# Substitutions in a minibinder against an LprI-like protein

An isoleucine just past a glycine–threonine turn marks one end of the binding site on the target, a lysozyme inhibitor LprI-like N-terminal domain-containing protein from Sphingomonadales. The site extends across neighboring helices to a methionine-bearing loop. All structures and binding outcomes below were computed, and none was measured in an assay.

Target sequence: MIFTLFLMAAEPQVDCSNAMTQTDMNICAYKDLQAADRSLNAAWKQAAAKARSEGAQQFARLLDAQRKWLAFRDAQCLAENGPREESGTIWPLVQNTCMQRLTEARTDQLREYVETEN

Starting binder, 92 residues: GEPFIDPLEFLKAYLAGDEEKAKRLLARAIEVFARDEHLPPETAEKITPEKVLKKLKERGKYEYFKKILDDPSWKMQVIAAIAKAFRKIAKE

A model of the two together, with the target as the first chain:
């Protein structure tokens, strides 16, 4: 019990504003991806609401596009960076940065969808 | 573990055309990369600061790095571009 409590209390917060180890960089890249995912989810909620207000068929089309986009994101980043098995400790950094880039681009597209008048 | 590269110090040197400082920072990052990736010596020796700077130039990274400064994650994007250059050179 003391052993477990000591380990939890000793875990430091990673400083993403300075020079970082590869492990720190992987953590920081994952945090950036998480932020991009939150923005995507917020943009999706707005786009889905608009599509539903236009009808069930319009929502089905947008949902299908979103599912295909998610499959595309995974496939594109695999093509750019290769599988984890072919890489070392740097792989999560390059993979999460790729995923973030594509996620931010999709968020912009969904925001544009919401803002576009029919 | 050991720090990989300071993205701000690197970017300032790179954008200012200070090749000597950029090479010093890259040389350190290459040592860390080769160690942490467990690269064979023959693979690690392929990665030189000169080749990395050439690769970054060929990929248009000077203009790219200026463009991303408005992105809050620009530091990680700079580091990822450098790491991708290392990985590509190692495979040549």
């Amino acid at each position: 019990m003391i052993f477990t409590l000591f380990l939890m209390a000793a875990e430091p917060q990673v400083d993403c504003s300075n020079a970082m180890t590869q492990t720190d960089m992987n953590i920081c890249a994952y945090k950036d991806l998480q932020a991009a995912d939150r923005s995507l989810n917020a943009a999706w909620k707005q786009a889905a609401a608009k599509a539903r207000s236009e009808g069930a068929q319009q929502f089905a089309r947008l949902l299908d596009a979103q599912r295909k986009w998610l499959a595309f994101r995974d496939a594109q980043c695999l093509a750019e960076n290769g599988p984890r098995e072919e890489s070392g400790t740097i792989w999560p950094l390059v993979q999460n940065t790729c995923m973030q880039r594509l996620t931010e681009a999709r968020t912009d597209q969904l925001r544009e969808y919401v803002e576009t008048e029919n | 573990g050991e720090p990989f590269i300071d993205p701000l110090e690197f970017l300032k040197a790179y954008l200012a055309g200070d090749e000597e400082k950029a090479k010093r920072l890259l040389a350190r990052a290459i040592e860390v990369f080769a160690r942490d990736e467990h690269l064979p010596p023959e693979t690690a020796e392929k990665i030189t600061p000169e080749k990395v700077l050439k690769k970054l130039k060929e990929r248009g990274k000077y203009e790219y790095f200026k463009k991303i400064l408005d992105d809050p994650s620009w530091k990680m994007q700079v580091i990822a571009a450098i790491a991708k250059a290392f990985r590509k050179i190692a495979k040549e």

The binder met the target through its N-terminal loop, helix 2, and helix 6 with the loop preceding it. Each trial was compared with the baseline, the best design up to that point, and its substitutions were carried forward only if predicted binding improved. All substitutions were in the binder.

## Trial 1: D36N and K75P

D36, in helix 2, rested against target Q22, and K75, early in helix 6, hydrogen-bonded to the backbone of target S17. Swapped into the baseline, the pair boosted predicted binding and was kept. N36 only grazed the target, while P75 packed against target C16 and S17, and binder M76 reached target L93. Proline is often well suited to a helix's first turn and may have steadied it, although neither substitution was isolated.

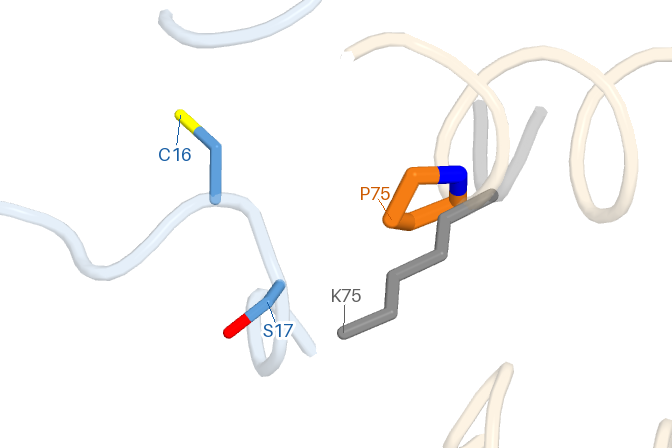
K75P beside target C16 and S17, with the old side chain gray, the new one orange and target residues blue. Only one of the repeated predictions is pictured each time, with dashes for its possible hydrogen bonds; a bond that most other predictions lack is treated as absent in the text.

## Trial 2: P3K and W74M

P3, in the N-terminal loop, brushed target M20, whereas W74, in helix 6, had no lasting target contact. With both replaced, affinity was predicted to rise, and the variant became the baseline. K3 lay against target A19 and M20, while M74 remained out of contact. Lysine's long aliphatic stem may have covered this loop better than proline did.

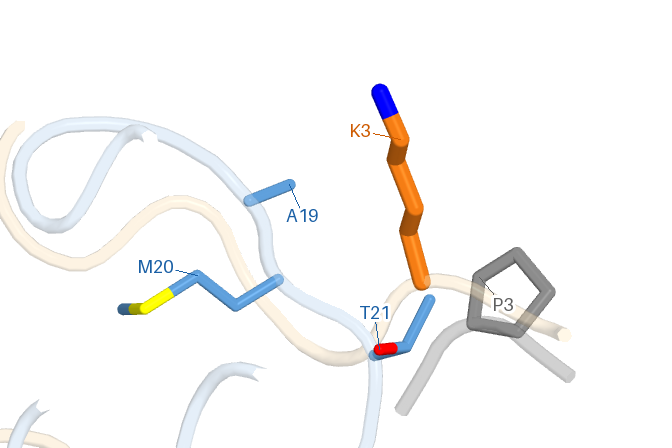
P3K near target A19, M20 and T21.

## Trial 3: F4Y and R87P

F4, in the N-terminal loop, shared a backbone hydrogen bond with target M20 and packed on target M25. R87, in helix 6, hydrogen-bonded to target N81 and S87 and leaned on target I90. Modeling suggested that the substitutions greatly loosened binding, and they were dropped. No reliable pose emerged. Proline could have distorted helix 6, or the tyrosine hydroxyl could have suited the nonpolar contact poorly.

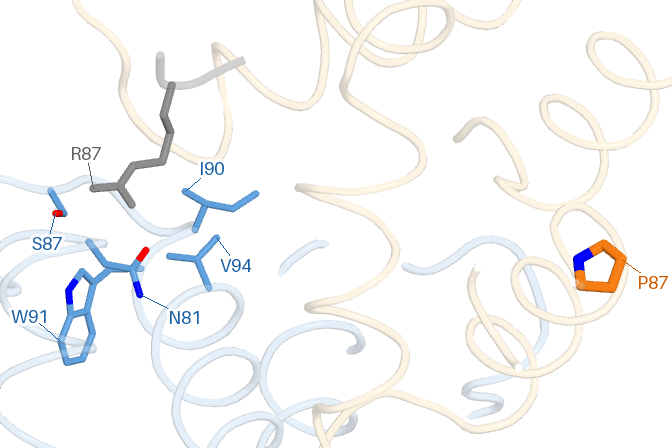
R87P overlaid on the earlier design's pose, near target N81, S87 and I90.

## Trial 4: F4T, F33L and Q77I

F4 covered target M25, F33 in helix 2 covered target I90, and Q77 in helix 6 skimmed target T97 and Q100. With these substitutions, the binder was predicted to hold the target far less firmly. T4 kept the backbone bond but lost target M25, L33 hardly reached target I90, and I77 made little contact. Removing the aromatic rings probably left hydrophobic surface uncovered.

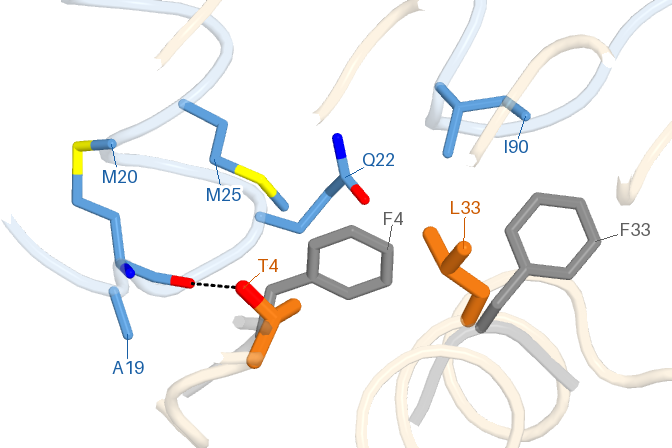
F4T and F33L with target M20, Q22, M25 and I90.

## Trial 5: F33D and N36T

In helix 2, F33 packed on target I90, and N36 lightly touched target Q22 and T89. Compared with the baseline, the variant's predicted binding was much worse. Its placement was uncertain, but a carboxylate beside an isoleucine would plausibly be costly to strip of water.

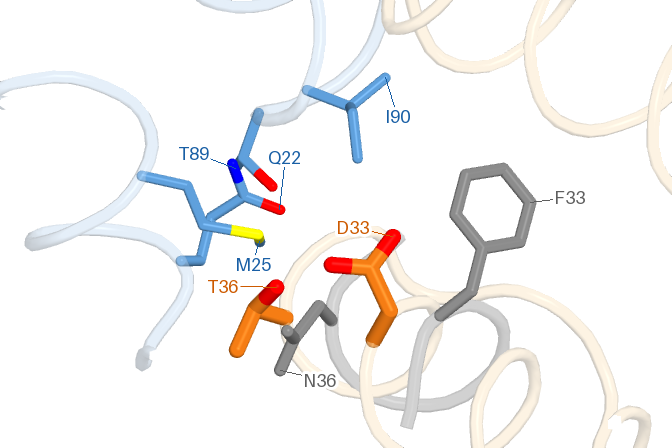
F33D and N36T superimposed on the earlier design's pose, near target Q22, T89 and I90.

## Trial 6: S73N and M76Y

S73, just before helix 6, touched target D32 and hydrogen-bonded to target Q100. M76, within that helix, nestled among target M20, M25, C28, A29 and L93. Owing to the substitutions, the modeled complex weakened sharply. The pose could not be trusted. A rigid ring may have fitted poorly where flexible methionine had sat, though S73N could also have contributed.

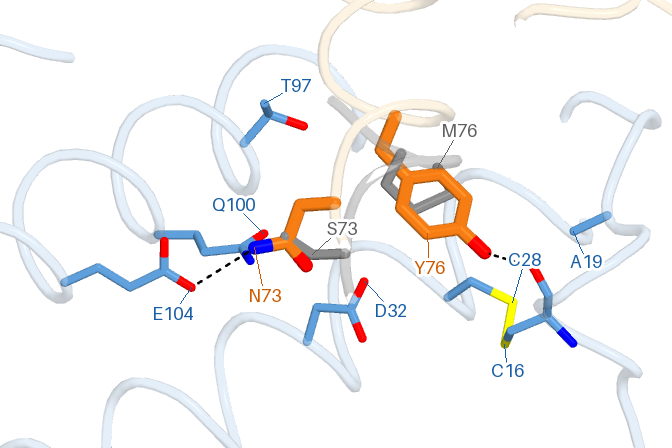
M76Y and S73N among target C28, D32, T97 and Q100.

## Trial 7: F33Y and A83L

F33 and A83, from helices 2 and 6 respectively, both touched target I90. Introduced into the baseline, the substitutions improved predicted binding and were retained. Y33 preserved the aromatic contact, and L83 reached target L93 as well as I90. Leucine probably filled hydrophobic space that alanine had left open, but its share of the gain was not established.

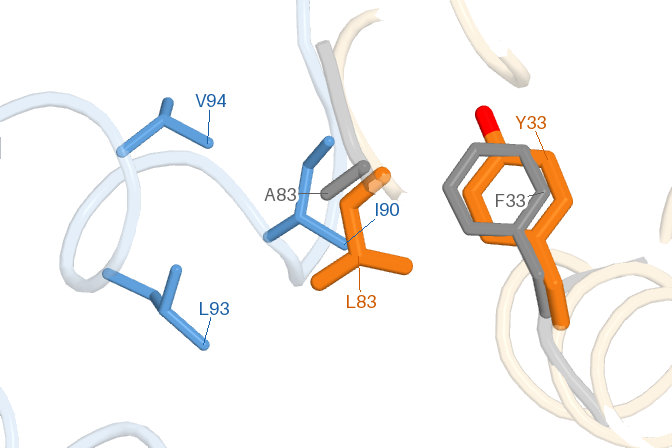
A83L and F33Y around target I90, L93 and V94.

## Trial 8: Y14F, D71E and R87K

Y14, in helix 1, made no steady target contact, and loop residue D71 lay near the like-charged target E104. R87 engaged target N81, S87 and I90. With all three changed, affinity was expected to fall, so the baseline stood. F14 and E71 had no persistent contacts. K87 kept arginine's partners, bonding to the backbone of target N81, while binder S73 lost target D32. These modest shifts did not clearly explain the decline.

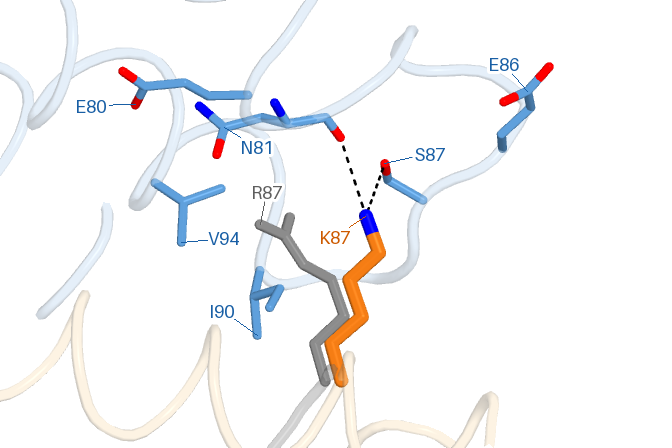
R87K near target N81, S87 and I90.

## Trial 9: D6S and R87L

D6, in the N-terminal loop, grazed target N18 and A19, while R87 hydrogen-bonded to target N81 and S87. The calculations indicated much looser binding for the variant. No dependable pose was found. Leucine could not have supplied those side-chain bonds, but the cause remained unresolved.

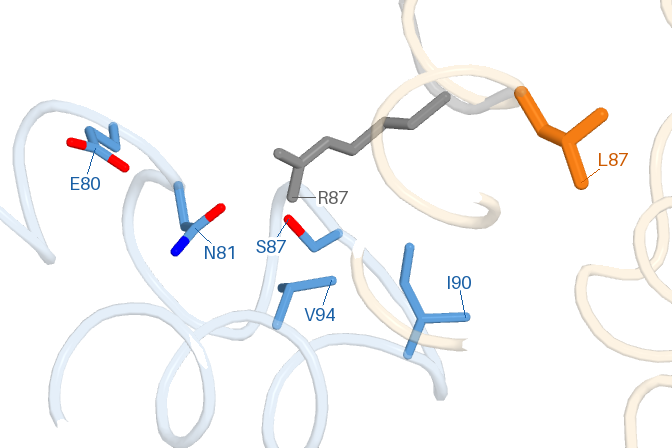
R87L placed on the earlier design's pose, near target N81, S87 and I90.

## Trial 10: E2S, P7I and N36Q

All three original residues made only glancing contacts: E2 in the N-terminal loop with target M20–Q22, P7 in helix 1 with target S17–A19, and N36 with target Q22 and T89. With the substitutions, the binder's predicted grip was far weaker. Q36 gained a hydrogen bond to target Q22, but S2 scarcely touched the target and I7 lost contact. Binder F4 also lost its backbone bond to target M20, suggesting that disturbing the N-terminal segment outweighed any new polar contacts.

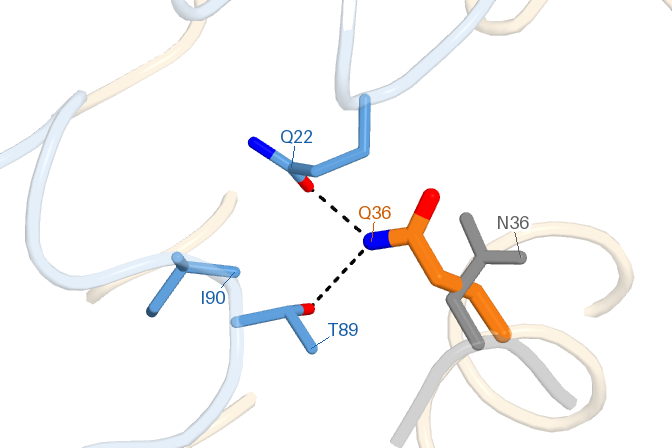
N36Q beside target Q22, T89 and I90.

## Trial 11: P7A and R87L

P7 skirted target S17–A19, and R87 contacted target N81, S87 and I90. Against the baseline, computed binding was judged far worse. The pose was again unreliable. Recurrence with a different partner cast suspicion on R87L, although losing the rigid proline may also have mattered.

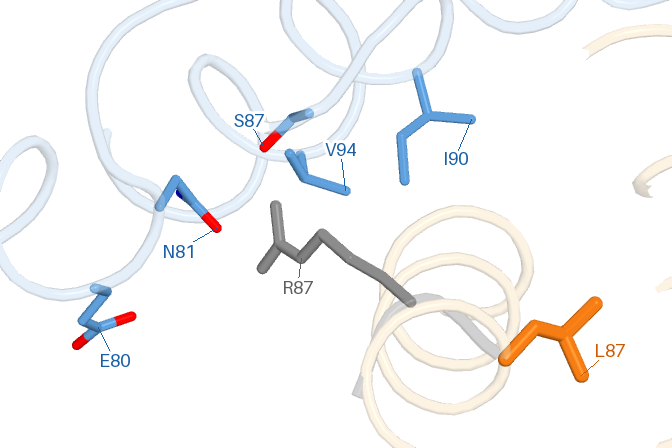
R87L mapped onto the earlier design's pose, with target E80, N81, S87 and I90.

## Trial 12: P7N, Q77L and R87Q

P7 brushed target S17–A19, Q77 brushed target Q100, and R87 bonded to target N81 and S87. The three substitutions left the predicted complex much weaker. N7 lost contact, L77 packed on target T97, and Q87 retained only target I90. Hydrogen bonds from binder E37 to the target I90 backbone and from binder S73 to target Q100 disappeared, suggesting a wider disturbance of the interface.

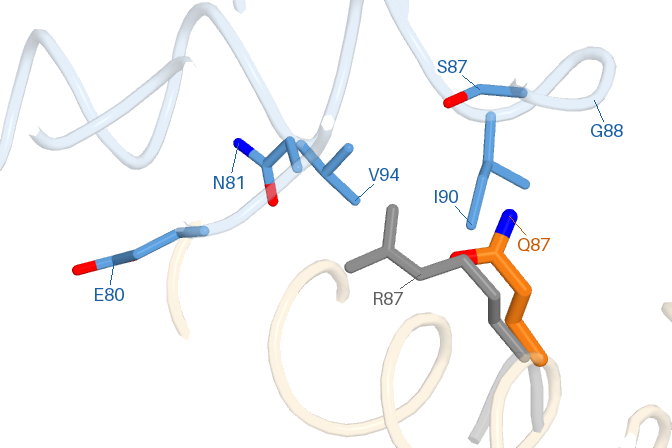
R87Q with target N81, S87, I90 and V94.

## Trial 13: N36T and R87V

N36 sat at the fringe of target Q22 and T89, and R87 lay against target N81, S87 and I90. Placed in the baseline, the pair severely impaired predicted binding. Without a credible pose, contacts offered no explanation. N36T had also appeared in trial 5, so the loss could not be assigned to R87V.

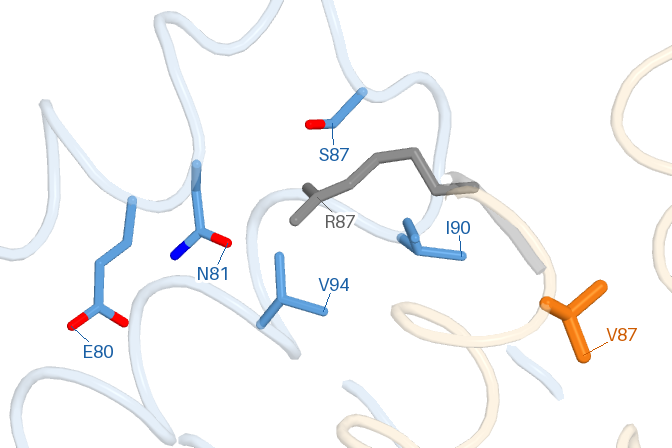
R87V laid over the earlier design's pose, near target N81, S87 and I90.

## Trial 14: K3L, D6M and A80T

K3 packed on target A19 and M20, D6 skimmed target N18 and A19, and A80, in helix 6, faced target T97. Carrying these substitutions, the binder was predicted to lose much of its affinity. L3 kept lysine's contacts, M6 packed on target N18 and A19, and T80 touched target V94 and hydrogen-bonded to target T97. However, binder I79 and L83 both lost target L93. The bulkier threonine may have propped helix 6 away from that surface.

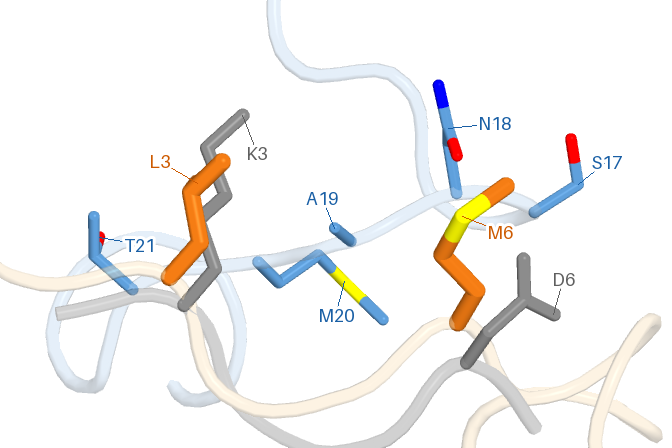
K3L and D6M along target N18, A19 and M20.

## Trial 15: M76W and R87N

M76 occupied the patch around target M25, C28 and L93, and R87 bonded to target N81 and S87. The modeled complex suggested that this pair loosened binding substantially. W76 reached target A19 but lost target M20 and L93, and N87 kept only target I90. As with tyrosine, a large ring at position 76 may have been a poor fit.

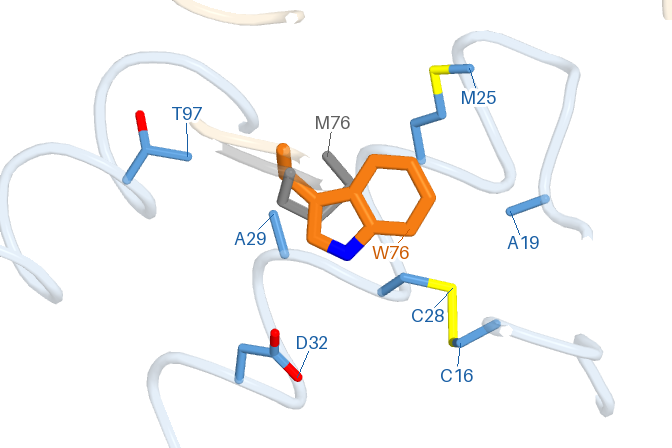
M76W among target A19, M25, C28 and A29.

## Trial 16: Y33N and E37N

Y33 covered target I90. E37, also in helix 2, packed on target G88 and T89 and hydrogen-bonded to the T89 side chain and the backbone of T89 and I90. With both replaced, the binder held the target less firmly in the model. N33 lost contact, and N37 kept only a bond to target T89. Glutamate probably suited the backbone amides at the start of this target helix better than the shorter, neutral asparagine.

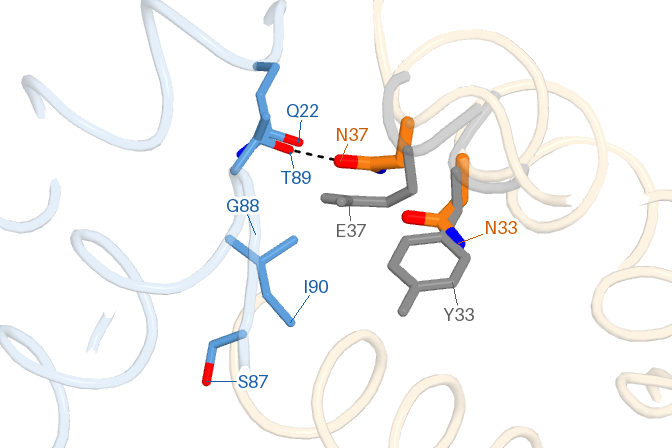
E37N and Y33N near target G88, T89 and I90.

## Trial 17: K3P and N36D

K3 lay on target A19 and M20, and N36 grazed target Q22 and T89. Both reverted to their starting identities, and predicted binding was rated far below the baseline's. P3 lost target M20, D36 remained peripheral, and binder K84 lost target V94. The result supported at least one of the earlier choices, although the contacts hardly accounted for its size.

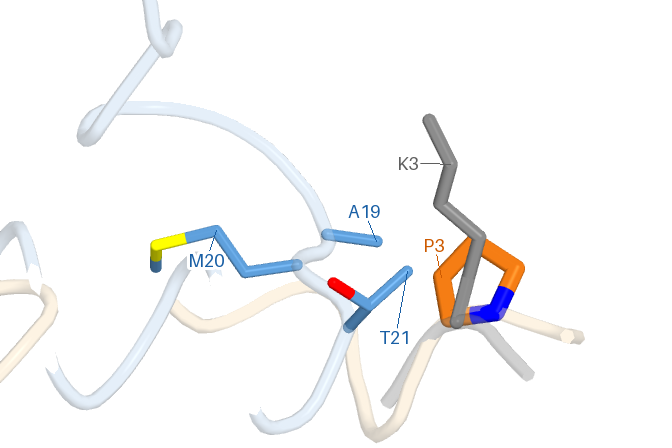
K3P beside target A19, M20 and T21.

## Trial 18: K3D and Q77H

K3 packed against target A19 and M20, while Q77 just reached target Q100. Following the substitutions, the computed complex weakened greatly. No convincing pose was obtained. Aspartate's short, charged side chain may have suited the nonpolar loop residues poorly, but histidine's effect was not separated.

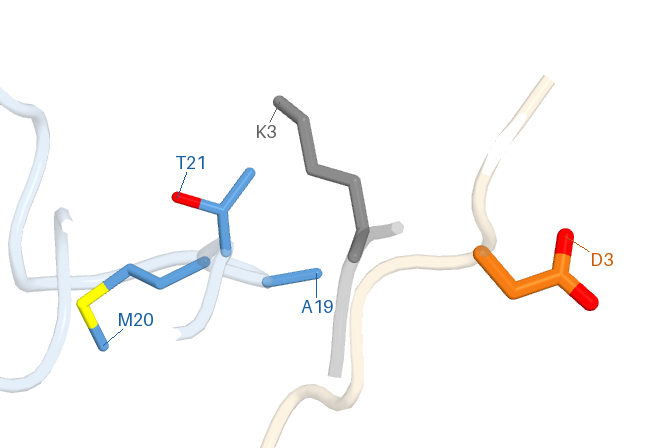
K3D set onto the earlier design's pose, near target A19, M20 and T21.

## Trial 19: D6L, I79M and R87T

D6 grazed target N18 and A19, I79 in helix 6 packed on target M25 and L93, and R87 engaged target N81, S87 and I90. Swapped into the baseline, the set strengthened predicted binding and was adopted. L6 packed on target N18 and M20, M79 kept isoleucine's partners, and T87 only brushed target I90. Binder F4 gained packing on target M20 and binder Q77 engaged target T97, while binder P75 lost its contacts. Better nonpolar coverage may have offset the lost arginine bonds, which were evidently dispensable in this combination.

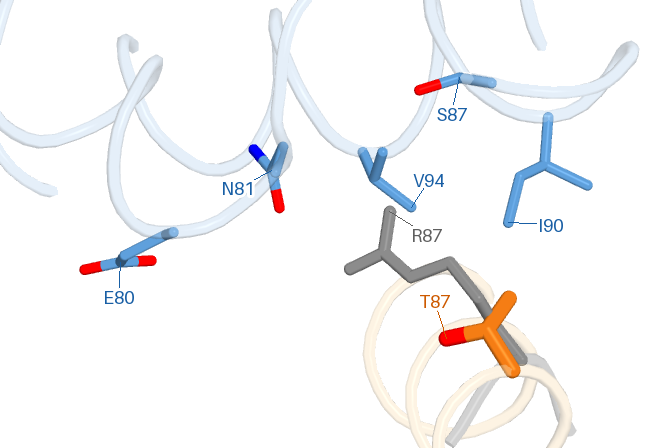
R87T near target N81, S87 and I90.

## The resulting design

The trial 19 variant was the best overall, with a confidently modeled interface and far better predicted binding than the starting design. It carried P3K, D6L, F33Y, D36N, W74M, K75P, I79M, A83L and R87T.

Final sequence: GEKFILPLEFLKAYLAGDEEKAKRLLARAIEVYARNEHLPPETAEKITPEKVLKKLKERGKYEYFKKILDDPSMPMQVMAAILKAFTKIAKE

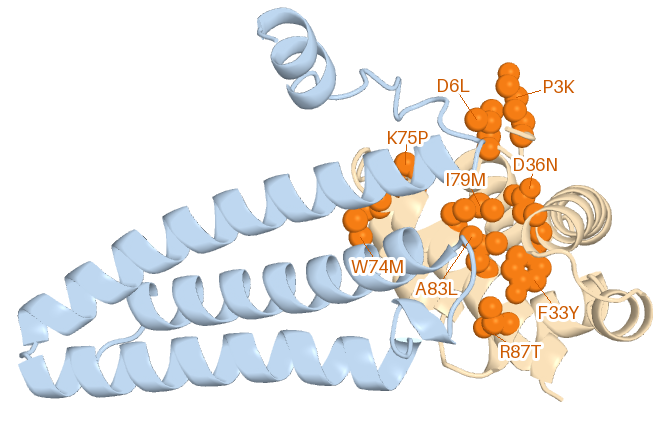
The final complex, with the target pale blue, the binder pale orange and side chains that differ from the start as orange spheres.

## What the target wants from a binder

The predictions favored nonpolar coverage of target M20, M25, I90 and L93. In the binder's N-terminal loop, this meant phenylalanine at position 4 with its backbone bond to target M20, flanked by lysine at 3 and leucine at 6. Helix 2 did best with an aromatic ring at 33 against target I90 and glutamate at 37 bonding to the adjacent turn. Along helix 6, the preferred arrangement was flexible methionine at 76 and 79, small alanine at 80 and leucine at 83. Binder Q77 and K84 supplied polar contacts, the former with target T97 and Q100 and the latter with target E80 and N81.

The predictions disfavored variants with large rings at binder position 76, nonaromatic residues at 33, or replacements for F4 or P7. Position 87 called for caution, since every replacement except threonine occurred in a design predicted to be weaker. Added contacts did not ensure a gain when existing packing or backbone bonds were lost. Because substitutions were always tested together, these preferences remain inferences about combinations.